# Fitting an antibody to a sheet bordered by basic loops

An exposed β-sheet with polar borders poses a mixed chemical problem: a binder must cover nonpolar side chains without stranding the charged groups beside them. This site, on a Streptomyces carboxypeptidase regulatory-like domain-containing protein, presented valines and a methionine on its strands, with arginines and histidines in the nearby loops. All structures and binding effects described here were computed rather than measured.

Target sequence: MEVPAPTALPVHQHHHFGEPLPMLEGTVRDGEQQPIRHAAVTVMDTRGRQLVRTTTNAQGEYAVTGLPEGHIVLVVSHPGRHPVVHQKLMQSGVAVRAGFTLHGRTRWTSSPVLAQH

Starting antibody Fv: VH: EVQLVESGGGLVQPGRSLRLSCTASGFTSFIKIMSWVRQAPGKGLEWVAEIIQVPDFIHTEYAESVKGRFTISRDDSKSIVYLQMNSLRTEDTALYYCTRIEPFFLEDSDPPSFGMVVWGKGTTVTVSS VL: DIQMTQSPSSVSASVGDRVTITCRASQSIGSRLNWYQQKPGKAPKLLIYAASNLQSGVPSRFSGSGSGTDFTLTISSLQPEDFASYFCQQGYDVTLTFGGGTKVEME

Numbering is sequential along each chain. Antibody residues are marked HC (heavy chain) or LC (light chain), and unmarked residues belong to the target.

In the starting model, HC Phe30 and HC Ile31 lay against Met44, HC Val54 met Val75, and HC Phe105 covered Val73, Val85, His86 and Gln87. HC Asp56 formed a salt bridge with Arg53, as did LC Asp93 with Arg105. This design was the first running best, and each mutant was built from and compared with the running best of the moment.

## The loops around the site

The first mutant, HC Ser109Thr/Phe114Leu, was expected to reduce affinity. In CDR-H3, HC Ser109 had only grazed His86, and HC Phe114 had no consistent partner. The mutant could not be placed reliably on the target, and these sparse contacts did not explain the loss.

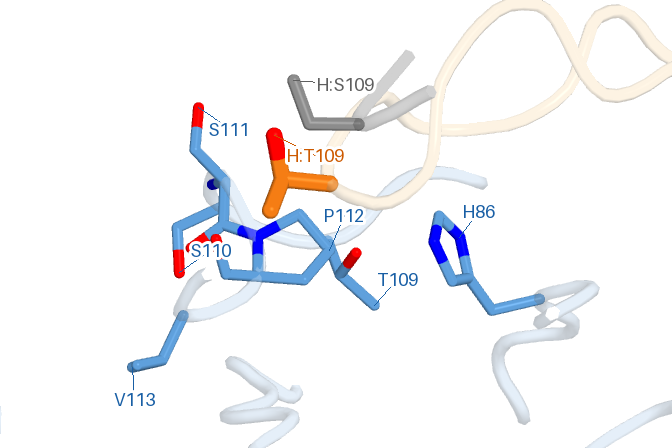
HC Ser109Thr is overlaid on the earlier pose near His86, with the old side chain gray, the new one orange and target residues blue. Each close-up shows one of several predicted models, with close polar atoms joined by dashes; a bond that most other predictions lack is treated as absent in the text.

HC Phe30Asp/Phe57Tyr with LC Tyr92Trp was expected to enhance affinity and became the running best. HC Phe30 had rested on Met44 and Gly48, whereas the aspartate made a main-chain hydrogen bond with Gly48 and bonded to the backbone of Gln50. HC Tyr57 kept the phenylalanine's contacts with Ser77, His78 and Pro79, reached Pro83, and hydrogen-bonded to the backbone of His78, Gly80 and Arg81. LC Trp92 settled against Trp108, which the smaller tyrosine had only brushed. New hydrogen bonds or broader aromatic packing may have helped, but no substitution could be credited alone.

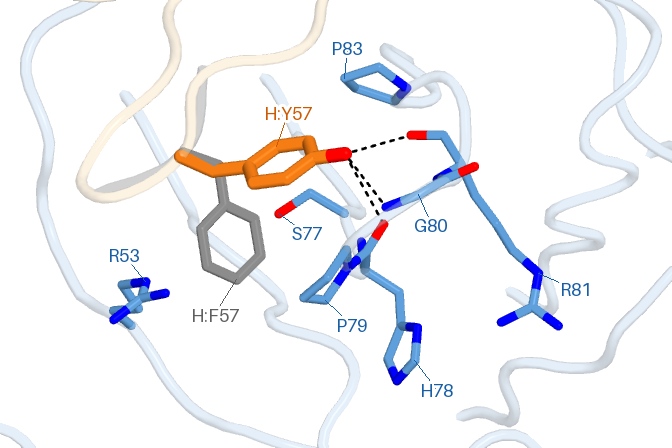
HC Phe57Tyr is shown with Ser77, His78, Pro79, Gly80, Arg81 and Pro83.

A large reduction in affinity was expected for HC Thr28Asp/Ile52Gln/Tyr57Trp. HC Thr28 had skimmed Arg47 and Arg49, HC Ile52 had lain against His82 and Pro83, and HC Tyr57 had fitted along that same target loop. No dependable pose emerged. A polar amide replacing hydrocarbon, or an oversized indole, could have disturbed this region.

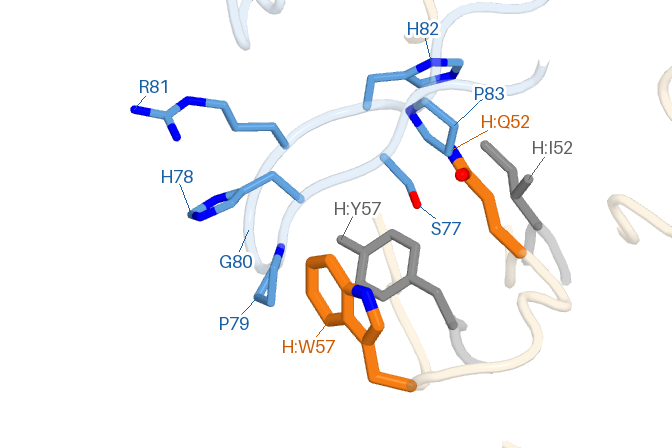
HC Ile52Gln/Tyr57Trp is overlaid on the earlier pose beside the target segment from Ser77 to Pro83.

## The sheet face and CDR-H3

HC Ile31Leu/Pro55Asn was expected to enhance affinity greatly, and both substitutions were carried forward. HC Ile31 had touched Met44 and Val75; leucine, which branches farther from the backbone, also reached Val85. HC Pro55 had leaned on Met44 and Gln50, while asparagine hydrogen-bonded to Gln50 and lay along Arg53. Elsewhere, HC Val54 gained contact with Thr42, and HC Pro103 with Val85. Together the pair seemed to seat the loops more fully on the sheet.

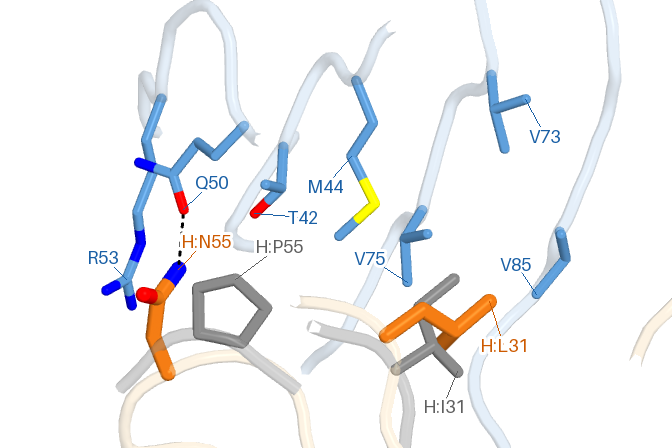
HC Ile31Leu/Pro55Asn is shown with Thr42, Met44, Gln50, Arg53, Val75 and Val85.

With HC Asp110Pro, expected affinity fell sharply. The aspartate had made no lasting contact with the target, and the mutant's placement was uncertain, so contacts offered no explanation. The aspartate may have supported the shape of CDR-H3.

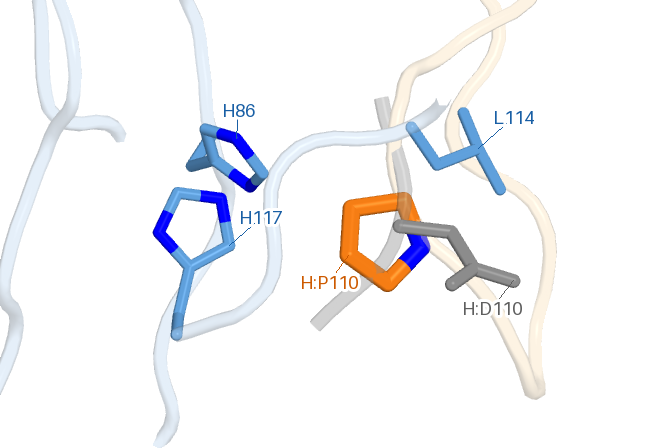
HC Asp110Pro is overlaid on the earlier pose near the target's His86, Leu114 and His117.

HC Pro103Arg was expected to reduce affinity severely. The proline had sat against Val85, and no convincing complex was found with arginine. A long, charged side chain probably suited this nonpolar spot poorly, and the loop may also have missed proline's rigidity.

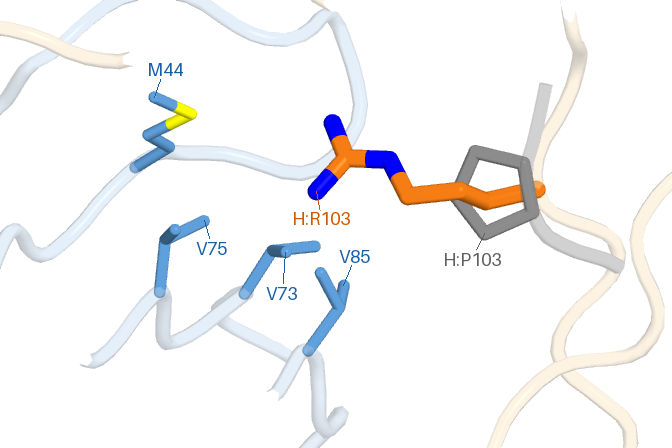
HC Pro103Arg is overlaid on the earlier pose with Met44, Val73, Val75 and Val85.

## The polar borders

Combining HC Asn55Tyr with LC Val94Leu was expected to reduce affinity. The tyrosine still hydrogen-bonded to Gln50, but packed against that residue instead of Arg53. LC Leu94 lost the valine's contact with His82, and as the antibody shifted, HC Ile52 also left His82. Either larger side chain might have caused the movement.

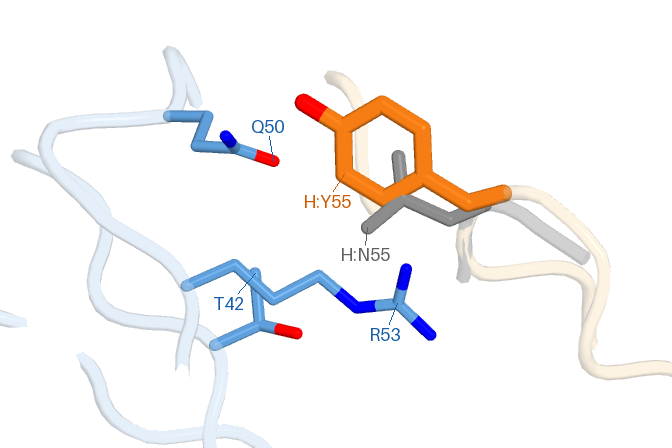
HC Asn55Tyr is shown with Thr42, Gln50 and Arg53.

For HC Asp110Trp, the expectation was much lower affinity. Tryptophan replaced a residue with no regular target partner and left the binding mode unresolved. Since proline had fared similarly, the aspartate's charge or conformational preferences may have mattered in a way that contacts did not reveal.

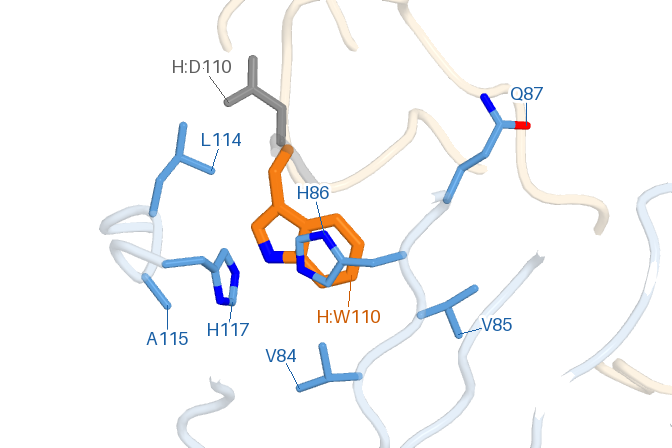
HC Asp110Trp is overlaid on the earlier pose near Val84, Val85, His86 and Gln87.

## The aromatic contacts of CDR-H2 and CDR-H3

HC Tyr57Phe/Phe105Tyr/Asp108Glu was expected to reduce affinity greatly. In the running best, HC Tyr57 lay against Ser77, His78 and Pro79, and HC Phe105 covered Val73 and Val85 through Gln87. HC Asp108 touched Lys88 and hydrogen-bonded to Gln87 and the Leu89 backbone. The mutant gave no trustworthy pose. A hydroxyl over the valines or a longer acid could have been costly, but the effects were inseparable.

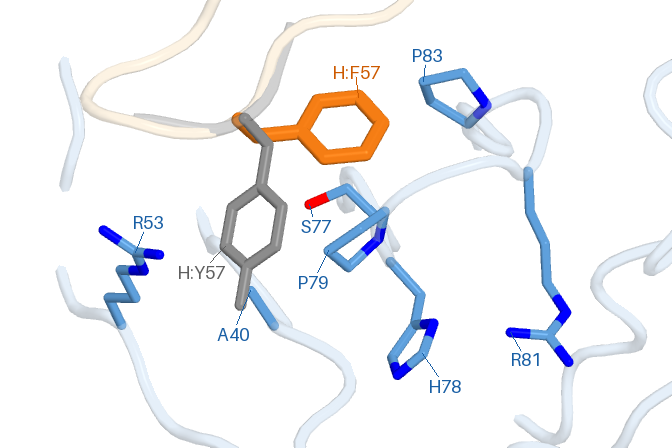
HC Tyr57Phe is overlaid on the earlier pose with Ser77, His78, Pro79 and Pro83.

Expected affinity dropped steeply for HC Asn55Gly/Phe114Tyr. Glycine removed the side chain that had met Gln50 and Arg53, while tyrosine added a hydroxyl to a ring that by now rested on Val85. Either might have been responsible, and the new contacts could not be modelled with confidence.

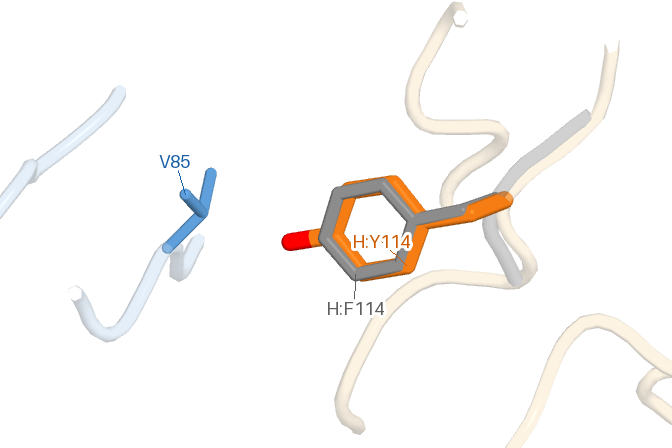
HC Phe114Tyr is overlaid on the earlier pose beside Val85.

The mutant HC Ser29Asp/Phe105Met was expected to reduce affinity substantially. HC Ser29 had made only glancing contact with Arg47 and Gly48, whereas HC Phe105 had spanned Val73, Val85, His86 and Gln87. Trading a flat ring for a flexible chain seemed the likelier cause, although that change was not isolated and the pose remained doubtful.

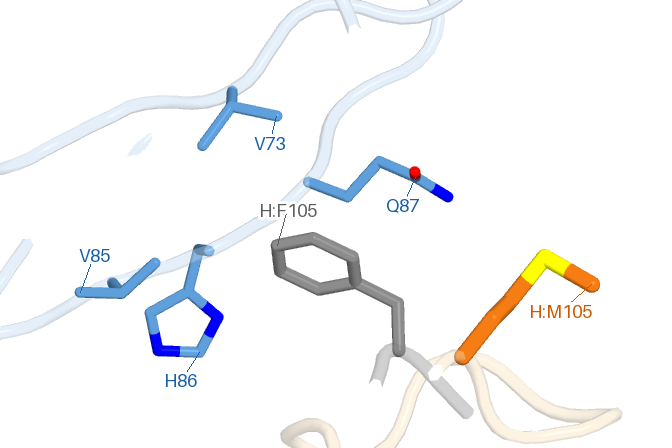
HC Phe105Met is overlaid on the earlier pose with Val73, Val85, His86 and Gln87.

HC Tyr57Phe/Pro103Val brought a large expected reduction in affinity. The antibody shifted, and the ring at HC position 57 kept Ser77 but exchanged His78 and Pro79 for Val75. HC Val103 lost the proline's contact with Val85. HC Ile52 also parted from His82, and HC Asp108 from Lys88 and the Leu89 backbone, suggesting a disturbance across both loops.

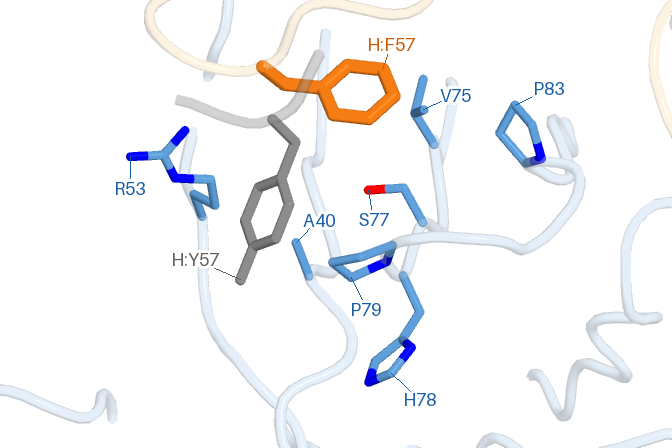
HC Tyr57Phe is shown with Val75, Ser77, His78 and Pro79.

HC Tyr57Phe alone was expected to enhance affinity, and it became the running best. The ring kept Ser77 and His78 and met Pro83 in place of Pro79. The tyrosine's earlier hydrogen bonds were no longer evident in the preceding design, so its hydroxyl may have been shedding water for little return. This result pointed to the accompanying substitutions as the cause of the losses in the two earlier mutants containing HC Tyr57Phe.

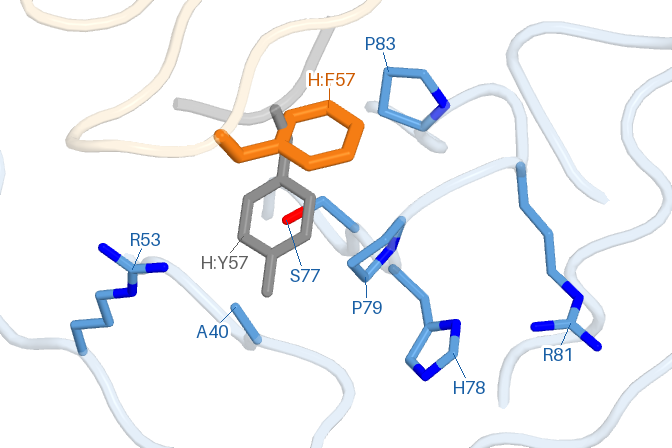
HC Tyr57Phe is shown with Arg53, Ser77, His78, Pro79 and Pro83.

HC Phe57Asn/Phe114Asp was expected to reduce affinity sharply. HC Phe57 had covered Ser77, His78 and Pro83, and HC Phe114 had contacted Val85 and Arg107. No reliable pose was obtained. Small polar groups presumably could not replace the rings' packing, even with an arginine near the new acid.

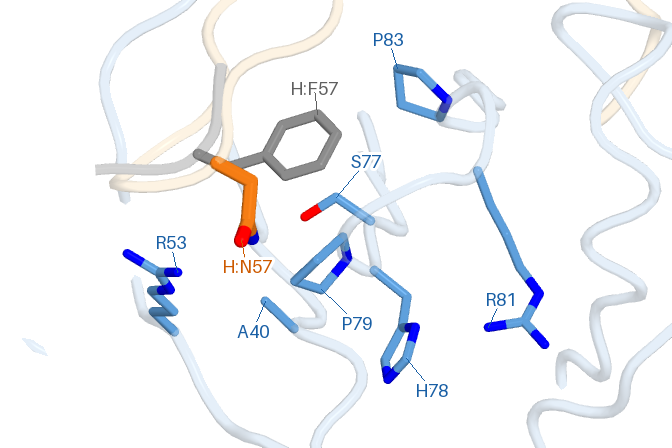
HC Phe57Asn is overlaid on the earlier pose with Ser77, His78 and Pro83.

## The whole interface

The best design overall carried HC Phe30Asp/Ile31Leu/Pro55Asn and LC Tyr92Trp, with HC position 57 back to phenylalanine. It was expected to enhance affinity greatly over the start, and its interface was modelled with confidence.

Final antibody Fv: VH: EVQLVESGGGLVQPGRSLRLSCTASGFTSDLKIMSWVRQAPGKGLEWVAEIIQVNDFIHTEYAESVKGRFTISRDDSKSIVYLQMNSLRTEDTALYYCTRIEPFFLEDSDPPSFGMVVWGKGTTVTVSS VL: DIQMTQSPSSVSASVGDRVTITCRASQSIGSRLNWYQQKPGKAPKLLIYAASNLQSGVPSRFSGSGSGTDFTLTISSLQPEDFASYFCQQGWDVTLTFGGGTKVEME

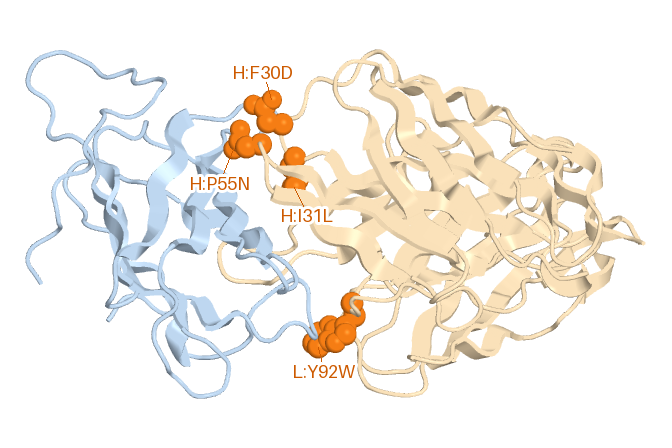
The whole final complex is shown with the target pale blue, the binder pale orange and the side chains that differ from the start as orange spheres.

The predictions favored nonpolar cover for the sheet: HC Leu31 and HC Val54 around Val75, and HC Pro103, HC Phe105 and HC Phe114 around Val85. Near Pro83 they favored HC Ile52 and a plain phenyl ring at HC position 57, while LC Trp92 packed against Trp108. Short polar side chains served the borders, with HC Asp30 and HC Asn55 at Gln50, HC Asp108 at His71 and the Leu89 backbone, and salt bridges from HC Asp56 to Arg53 and HC Glu50 to Arg107.

Single substitutions gave the clearest guidance, which was to keep HC Phe57, HC Pro103 and HC Asp110, the last despite its lack of a steady contact. Less directly, the combined mutants argued against making the nonpolar contacts more polar, removing the aromatic rings, or adding bulk at HC Asn55 and LC Val94.